# Sequence changes in a minibinder against an Oceanirhabdus sensory transduction regulator

The target was a sensory transduction regulator from Oceanirhabdus.

Target sequence: MLENTRKFHAYVVENNIPMNISESLKGYKVFKVPEIQEFNCGARANILVMITDDDLQVEIYLLNLLTVGEGKDKTAIYDYINRLNTQYPLSTFFENEGKINIRCTIPFNNNFDSKIIIDMINYLRQTVDEEYGRLRHLC

Starting binder sequence: SSDLSFPQQQAKVNELMKPAQGGKEVKDMTPGEVASLRVKISDLIKKHPDLKDAFIVWRRKND

Backbone model:
């Protein structure tokens, strides 16, 4: 287990964070909250932390926030997502397979900090809380 | 579920994973597609708890 992956694993255990620990897929080390999480705004998402194979980047995903309904105007959705991504520079909203998601990527260089990862999960949750209603209206 | 042999469990997992992959090999997936696939695997394990170990072997083969 690489050093930053080991640090995050230890942090998750020490702080009783409910994640499935140290799973791998395509060389990424994946930490997943086992249960879908419900937000105060009514959004539901799967929460994942992925650490790259070189141990230098962390990717945080809140997946499947919304499903784009059949017949909805995808151009309007993509225009709104583009505006959100300029408004929230620390996150990226994106569509994949008809699902709306949000992500954050954190590069680390000698300064790995597990707490920043958890803080950024909370940042993404707050961003969703602010924008979910408008996104849901378009989906 | 039936009392499938482990090779039969692996064959059933292979069948279930093909739609989840959306016609793409894991090696060709973006990080976001890998993240989505991981959620799909978790959901499939919940639907097929008797195949859990076979899904874990599948994941390791695609690591």
């Amino acid at each position: 287990m690489l050093e930053n992956t080991r640090k995050f694993h230890a942090y998750v255990v020490e702080n009783n964070i409910p994640m499935n620990i140290s799973e791998s897929l395509k060389g990424y080390k994946v930490f997943k909250v086992p249960e879908i999480q419900e937000f105060n705004c009514g959004a539901r998402a799967n929460i994942l932390v992925m650490i790259t194979d070189d141990d230098l980047q962390v990717e945080i995903y809140l997946l499947n926030l919304l499903t784009v309904g059949e017949g909805k105007d995808k151009t309007a959705i993509y225009d709104y997502i583009n505006r959100l991504n300029t408004q929230y520079p620390l996150s990226t909203f994106f569509e994949n397979e008809g699902k709306i998601n949000i992500r954050c990527t954190i590069p680390f260089n000698n300064n790995f900090d597990s707490k920043i990862i958890i803080d950024m999960i909370n940042y993404l949750r707050q961003t969703v809380d602010e924008e979910y209603g408008r996104l849901r209206h378009l989906c | 579920s039936s009392d499938l042999s482990f090779p039969q469990q692996q064959a059933k997992v292979n069948e279930l994973m093909k739609p989840a992959q959306g016609g793409k090999e894991v090696k060709d997936m973006t990080p976001g597609e890998v993240a989505s696939l991981r959620v799909k695997i978790s959901d499939l394990i919940k639907k097929h708890p008797d195949l859990k170990d076979a899904f874990i072997v599948w994941r390791r083969k695609n690591d």

All structures and outcomes here were computed, with the effect of each change inferred from a predicted complex rather than measured.

## Design 1: K27S

The starting binder was the first incumbent, the design to beat. Its loop residue Lys27 made a backbone hydrogen bond to target Lys26. K27S sharply lowered predicted affinity, leaving no reliable binding pose. Serine can make the same backbone bond, so the contact alone did not explain the loss.

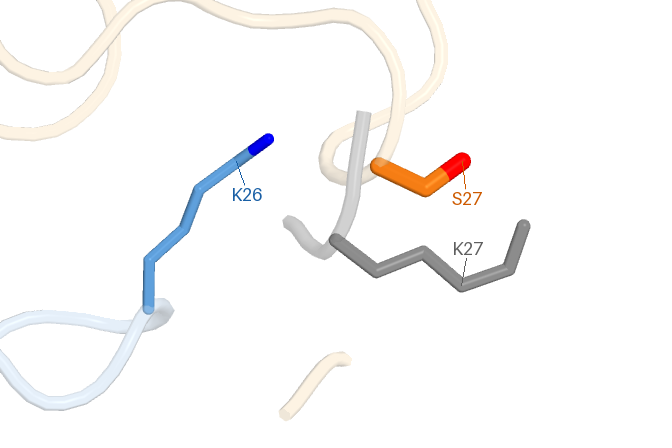
K27S beside target Lys26, with the old side chain gray, the new one orange and target residues blue. Throughout, dashed lines are the polar contacts of just the one model drawn; the discussion ignores those that don't recur across predictions.

## Design 2: I41A

Ile41, in the binder's second helix, only grazed target Leu25. As a result of I41A, predicted affinity fell steeply, and the binder's placement became uncertain. So light a contact hardly accounted for this; the isoleucine may also have supported the binder's own fold.

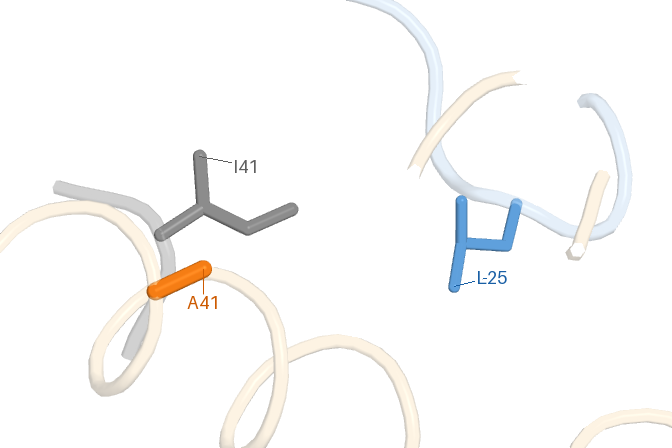
I41A beside target Leu25.

## Design 3: K27L, V34Q and S42H

Besides Lys27, this design replaced two helix 2 residues: Val34, which nestled against target Leu25, Lys26, Tyr28 and Met50, and Ser42, which brushed target Lys32. Carrying all three changes, the binder was predicted to interact far more weakly than the incumbent, with no dependable pose. A polar glutamine may have suited that largely hydrophobic patch poorly, but its effect was not isolated.

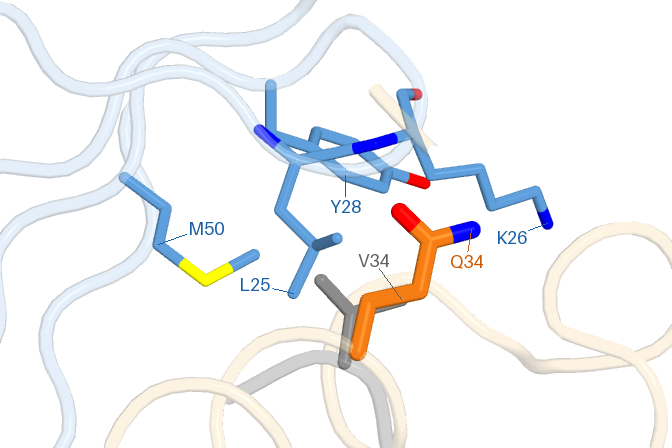
V34Q, overlaid on the incumbent's pose, with target Leu25, Lys26, Tyr28 and Met50.

## Design 4: K27G, P31Y and R38Y

Lys27 changed along with two helix 2 residues. Pro31 had rested on target Tyr28 and Glu59, while Arg38 had formed a salt bridge with target Glu23 and touched Leu48. Against the incumbent, predicted binding was weaker.

Gly27 kept the backbone bond, so that bond did not require lysine. Tyr31 added target Thr52 to the proline's contacts. Tyr38 hydrogen-bonded to target Ser22 and lay against Leu25, Val30, Lys32 and Leu48. Binder Arg60 took up a salt bridge with Glu23, while binder Arg59 lost its hydrogen bond to the target's Ser24 backbone. The added contacts did not bring a better design, and no single change could be blamed.

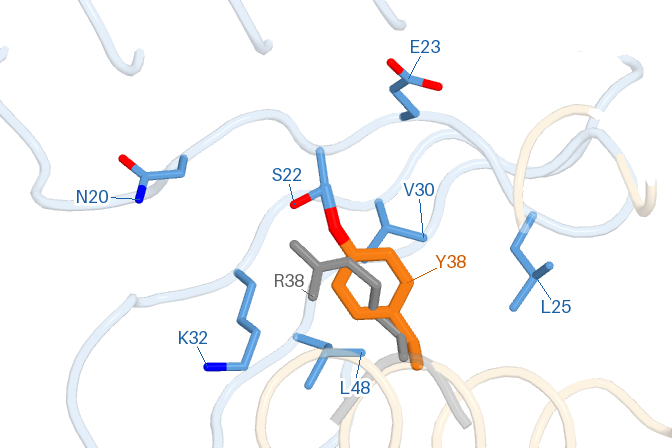
R38Y among target Ser22, Glu23, Leu25, Val30, Lys32 and Leu48.

## Design 5: A35M

Ala35, in binder helix 2, sat against Tyr61 on a target strand. Our calculations indicated that A35M strongly disfavored complex formation, and no trustworthy pose emerged. Methionine was probably too long for a spot where the helix lay so close to the target.

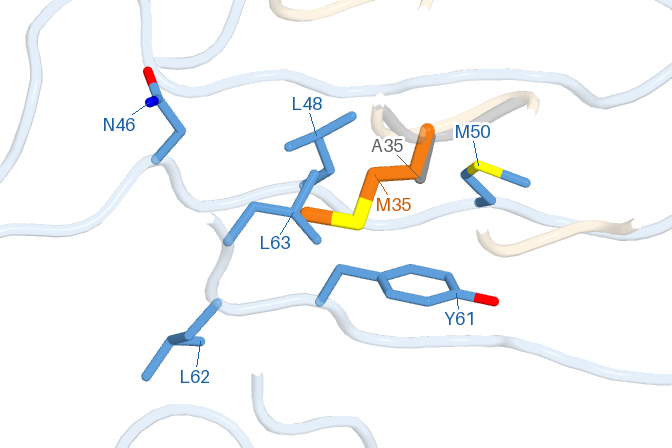
A35M, overlaid on the incumbent's pose, with target Leu48, Met50, Tyr61 and Leu63.

## Design 6: A35L

Leucine next replaced the same alanine facing target Tyr61. This greatly reduced predicted affinity and left the docking unresolved. Leucine is hydrophobic enough to suit an aromatic neighbor, so bulk was the likelier problem.

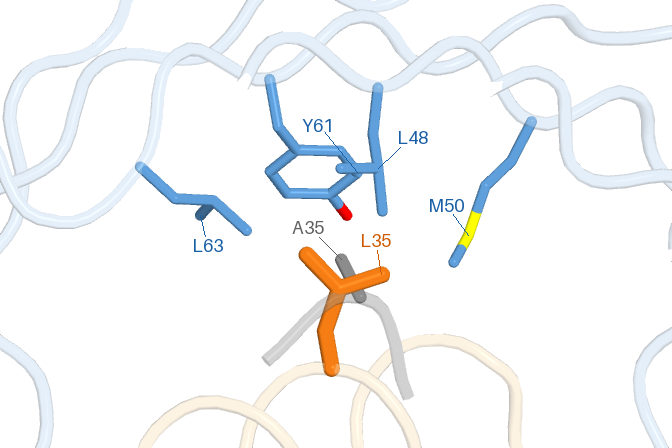
A35L near target Leu48, Met50, Tyr61 and Leu63.

## Design 7: V26E, V34L and V39A

Three binder valines changed. Val26, in the loop, had touched target Lys26; Val34 had met target Leu25, Lys26, Tyr28 and Met50; and Val39, in helix 2, had contacted target Asn46 and Leu48. With these changes, computed affinity dropped heavily, and no convincing pose remained. Added charge at 26, crowding at 34 or lost packing at 39 could each have contributed.

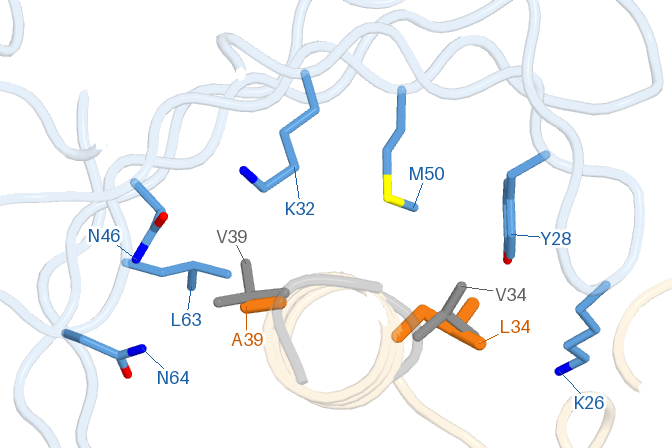
V34L and V39A, overlaid on the incumbent's pose, with target residues including Lys26, Tyr28, Asn46 and Met50.

## Design 8: K40Y

Lys40, in binder helix 2, formed a salt bridge with Glu97 in a target loop. Carrying K40Y, the binder had a much weaker predicted interaction than the incumbent and could not be placed reliably. Tyrosine lacks the positive charge, which suggested that the ion pair mattered, although the ring's bulk may also have interfered.

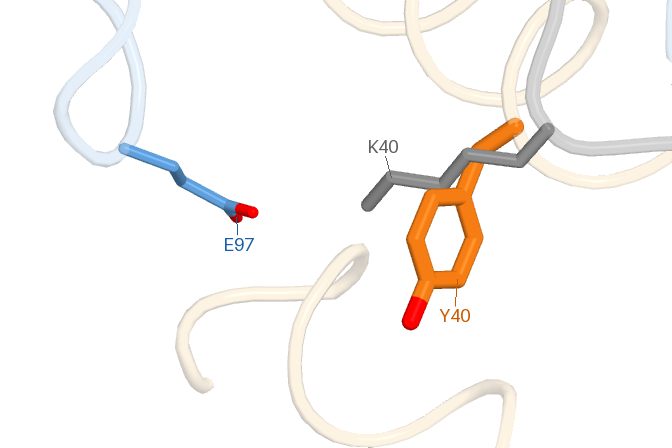
K40Y beside target Glu97.

## Design 9: A35V

This change put valine in place of binder Ala35, against target Tyr61. The calculations indicated that A35V strongly disfavored the complex, again without a settled pose. Valine's branching makes it less comfortable in a helix, but the simplest reading of all three substitutions was that there was little room beyond alanine's methyl group.

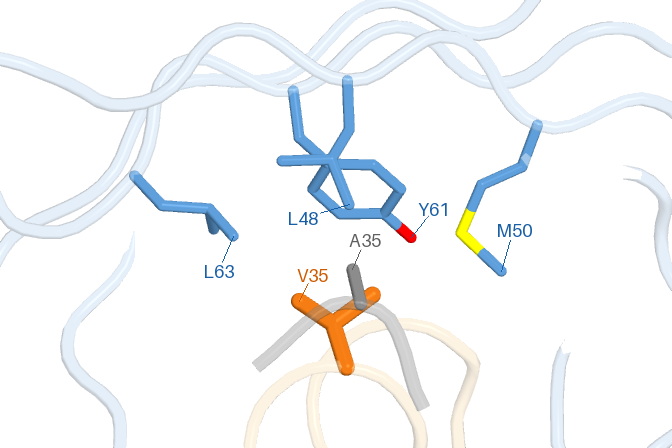
A35V near target Leu48, Met50, Tyr61 and Leu63.

## Design 10: G22K, S42D and I56K

Binder Gly22, in the loop, and Ile56, in helix 3, had no lasting target contacts, and Ser42 only skimmed target Lys32. Compared with the incumbent, predicted binding was stronger, so this design became the incumbent and all three changes were carried forward.

Lys22 now lay against target Glu97, and Asp42 packed against target Lys32 and formed a salt bridge with it. Lys56 made no consistent contact. Placing opposite charges near each other plausibly helped, though no change could be credited individually.

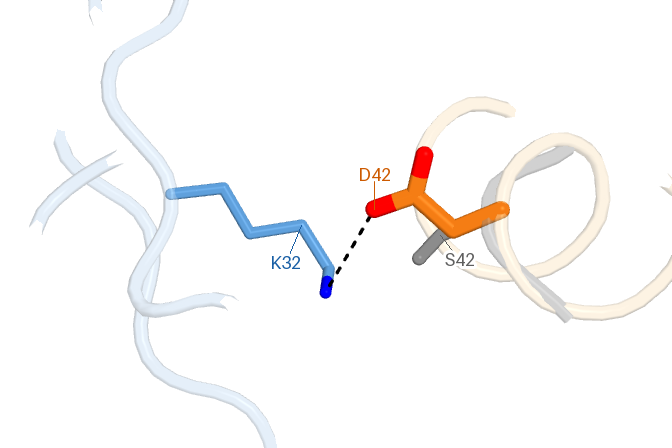
S42D beside target Lys32.

## Design 11: M29D

Met29, in the binder loop before helix 2, made a backbone hydrogen bond to target Lys26. M29D cut predicted affinity severely and left no credible pose. Aspartate has the same backbone atoms, so the cause may have been indirect: losing a hydrophobic side chain could have unsettled the loop.

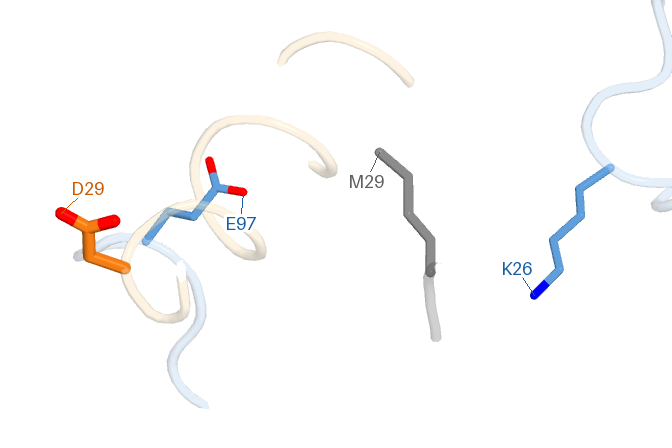
M29D, overlaid on the incumbent's pose, with target Lys26 and Glu97.

## Design 12: D63E

Asp63, the binder's last residue, touched target Ser24 and hydrogen-bonded to the backbone of target Gly27. After D63E, predicted affinity roughly held, and the incumbent stayed. Glu63 still touched Ser24 and bonded to Gly27, now through its own backbone, while binder Arg59 lost its packing against Ser24. The chain end apparently had room for a longer acidic residue.

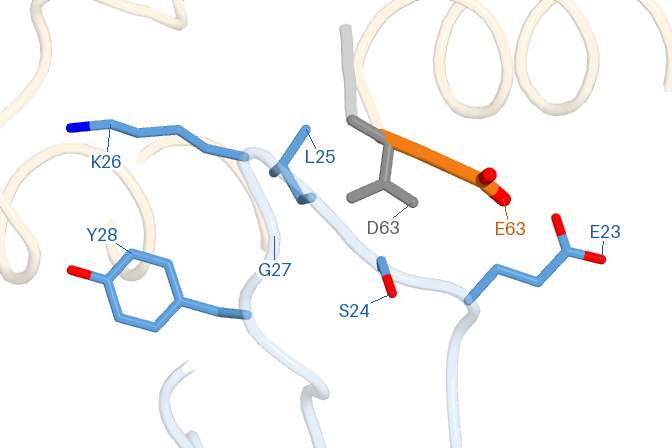
D63E beside the target loop from Glu23 to Tyr28.

## Design 13: R59Q

In the incumbent, Arg59 of helix 3 lay along target Glu23, Ser24 and Leu25 and hydrogen-bonded to the Ser24 backbone. Carrying R59Q, the binder formed a stronger predicted interaction, and this design became the incumbent.

Gln59 touched only Glu23. Binder Arg38 exchanged its salt bridge with Glu23 for a hydrogen bond to that residue's backbone and gained contact with target Ser22, while binder Leu37 lost contact with target Leu25. These shifts did not clearly explain the gain. The shorter, neutral side chain may have let the target loop settle more comfortably.

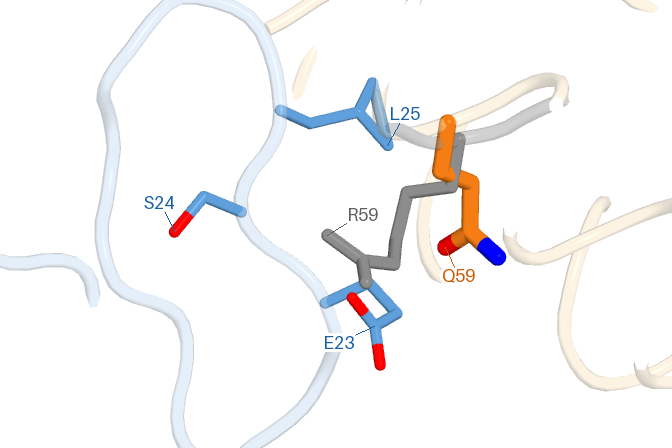
R59Q beside target Glu23, Ser24 and Leu25.

## Design 14: R38A

Binder Arg38 now contacted target Ser22, Val30 and Leu48, besides bonding to the Glu23 backbone. Our calculations indicated that R38A was roughly neutral for complex formation, so it was not kept.

Ala38 only grazed target Leu25, Val30 and Leu48. Binder Ala35 picked up target Met50 and Leu37 regained Leu25, while Pro31 lost target Glu59 and binder Lys46 came close to the like-charged target Lys32. The new packing may have offset the losses; despite its many contacts, the arginine appeared dispensable.

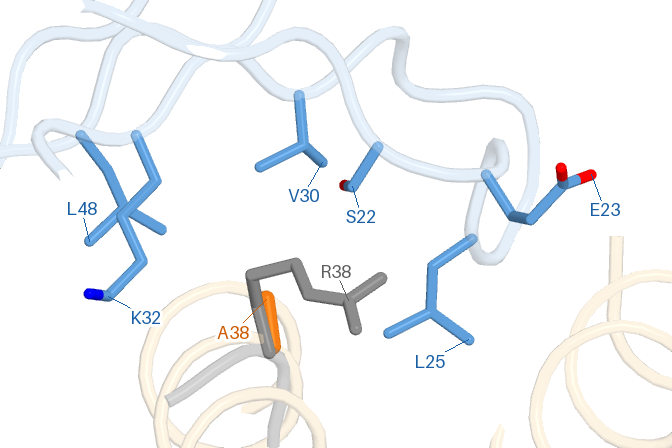
R38A among target Ser22, Glu23, Leu25, Val30, Lys32 and Leu48.

## Design 15: I41K

In this incumbent, binder Ile41 packed against target Leu25. I41K was predicted to bind far more weakly, with no well-defined pose. Since both alanine and lysine fared badly here, the position seemed to need a substantial hydrophobic side chain, whether for Leu25 or for the binder's own fold.

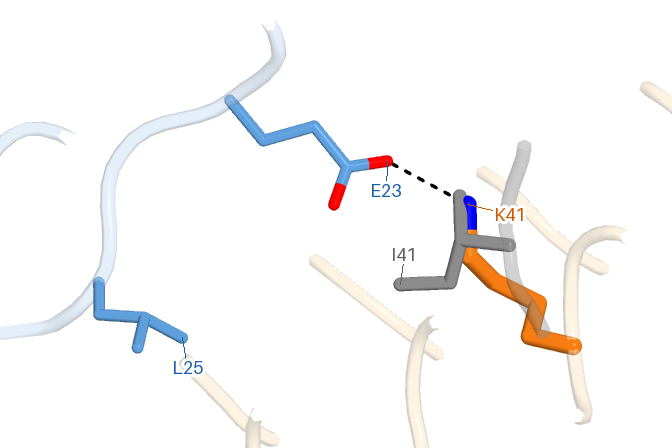
I41K beside target Glu23 and Leu25.

## Design 16: Q10L, R38A and D63N

Binder Gln10, in helix 1, had no regular target contact. Arg38 met target Ser22, Glu23, Val30 and Leu48, and Asp63 met target Ser24 and Gly27. Together the changes left predicted affinity essentially unchanged, and none was retained.

Leu10 stayed clear of the target, Ala38 touched Val30, and Asn63 preserved both of the aspartate's contacts. As with R38A alone, Ala35 and Leu37 gained packing and binder Lys46 neared target Lys32; this time Val34 lost target Tyr28. The result suggested that position 63 did not need a charged side chain.

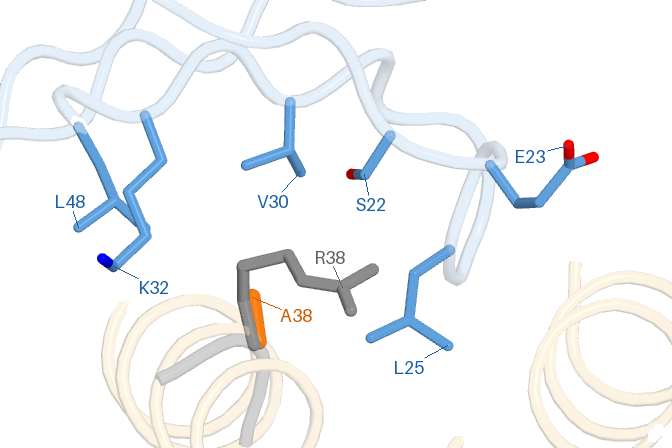
R38A with target Ser22, Glu23, Leu25, Val30, Lys32 and Leu48.

## Design 17: S5T

Ser5, in a loop near the binder's N-terminus, made no sustained target contact. With S5T, predicted affinity stayed about level, and the incumbent remained. Thr5 made none either, as might be expected of a conservative change away from the interface.

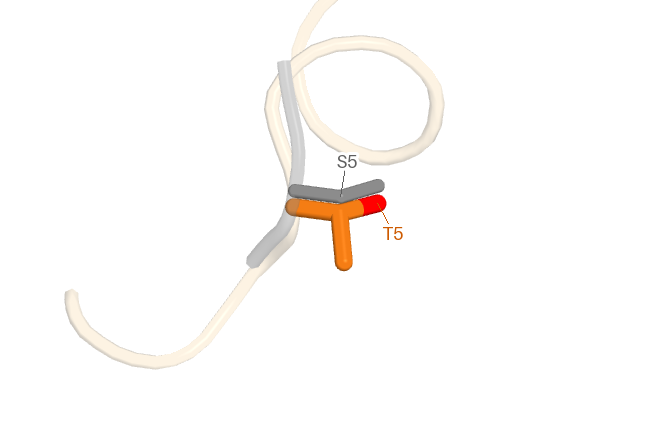
S5T, with no target residue close enough to draw.

## Design 18: D63L

This change replaced the binder's terminal Asp63, which touched target Ser24 and bonded to the Gly27 backbone. Carrying D63L, the binder had a far weaker predicted interaction than the incumbent and lacked a reliable pose. Glutamate and asparagine had been tolerated, so a hydrophobic side chain probably suited this polar spot poorly.

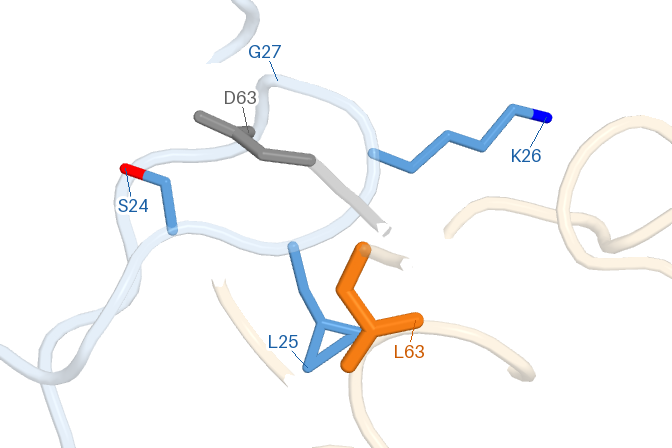
D63L, overlaid on the incumbent's pose, with target Ser24, Leu25, Lys26 and Gly27.

## Design 19: Q8E

Gln8, in binder helix 1, had no persistent contact with the target. The calculations indicated that Q8E was about neutral, and it was not adopted. Glu8 also stayed off the interface, where its charge presumably mattered little.

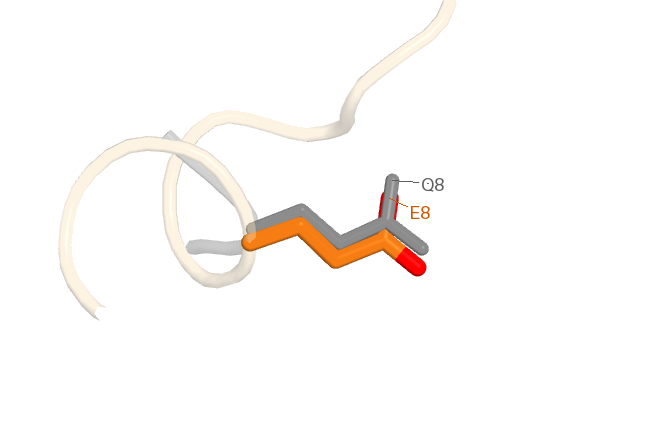
Q8E, with no target residue close enough to draw.

## The final design

Design 13 was the best overall, carrying G22K, S42D, I56K and R59Q. It was predicted to bind far better than the starting binder, with a confidently modelled interface in which binder Lys56 also touched target Glu23 and binder Arg60 formed a salt bridge with it.

Final binder sequence: SSDLSFPQQQAKVNELMKPAQKGKEVKDMTPGEVASLRVKIDDLIKKHPDLKDAFKVWQRKND

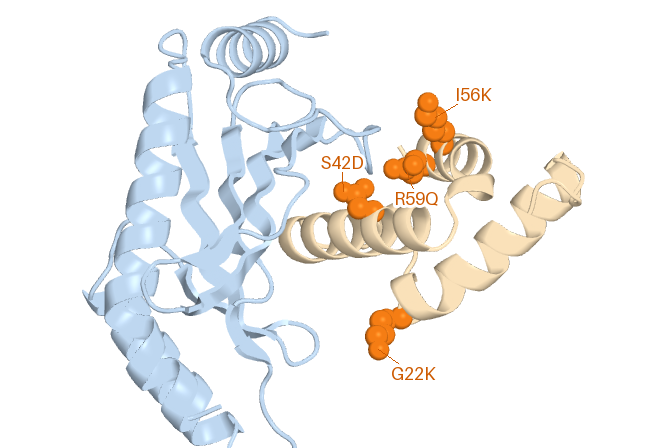
The final complex, with the target pale blue, the binder pale orange and the changed side chains as orange spheres.

## What this target wants from a binder

The predictions favored a closely fitted helix 2, with alanine at binder position 35 against target Tyr61 and a sizeable hydrophobic residue at 41 against target Leu25. Pro31, Val34 and Val39 completed this face, though they were only changed in combinations, all unfavorable.

Around it, the predictions favored complementary charges: binder Lys40 for target Glu97 and, as part of a joint change, Lys22 near Glu97, Asp42 at target Lys32 and Lys56 near target Glu23. The binder's backbone at 27, 29 and 62 hydrogen-bonded to target Lys26, and Lys27 and Met29 were best left alone. Glutamine was preferred to arginine at 59, and a polar residue at 63. Position 38 tolerated alanine, and positions 5, 8 and 10 appeared to matter little.

The changes to avoid, by these predictions, were extra bulk at 35, a tiny or charged residue at 41, tyrosine in place of the charge at 40, serine at 27, aspartate at 29 and leucine at 63.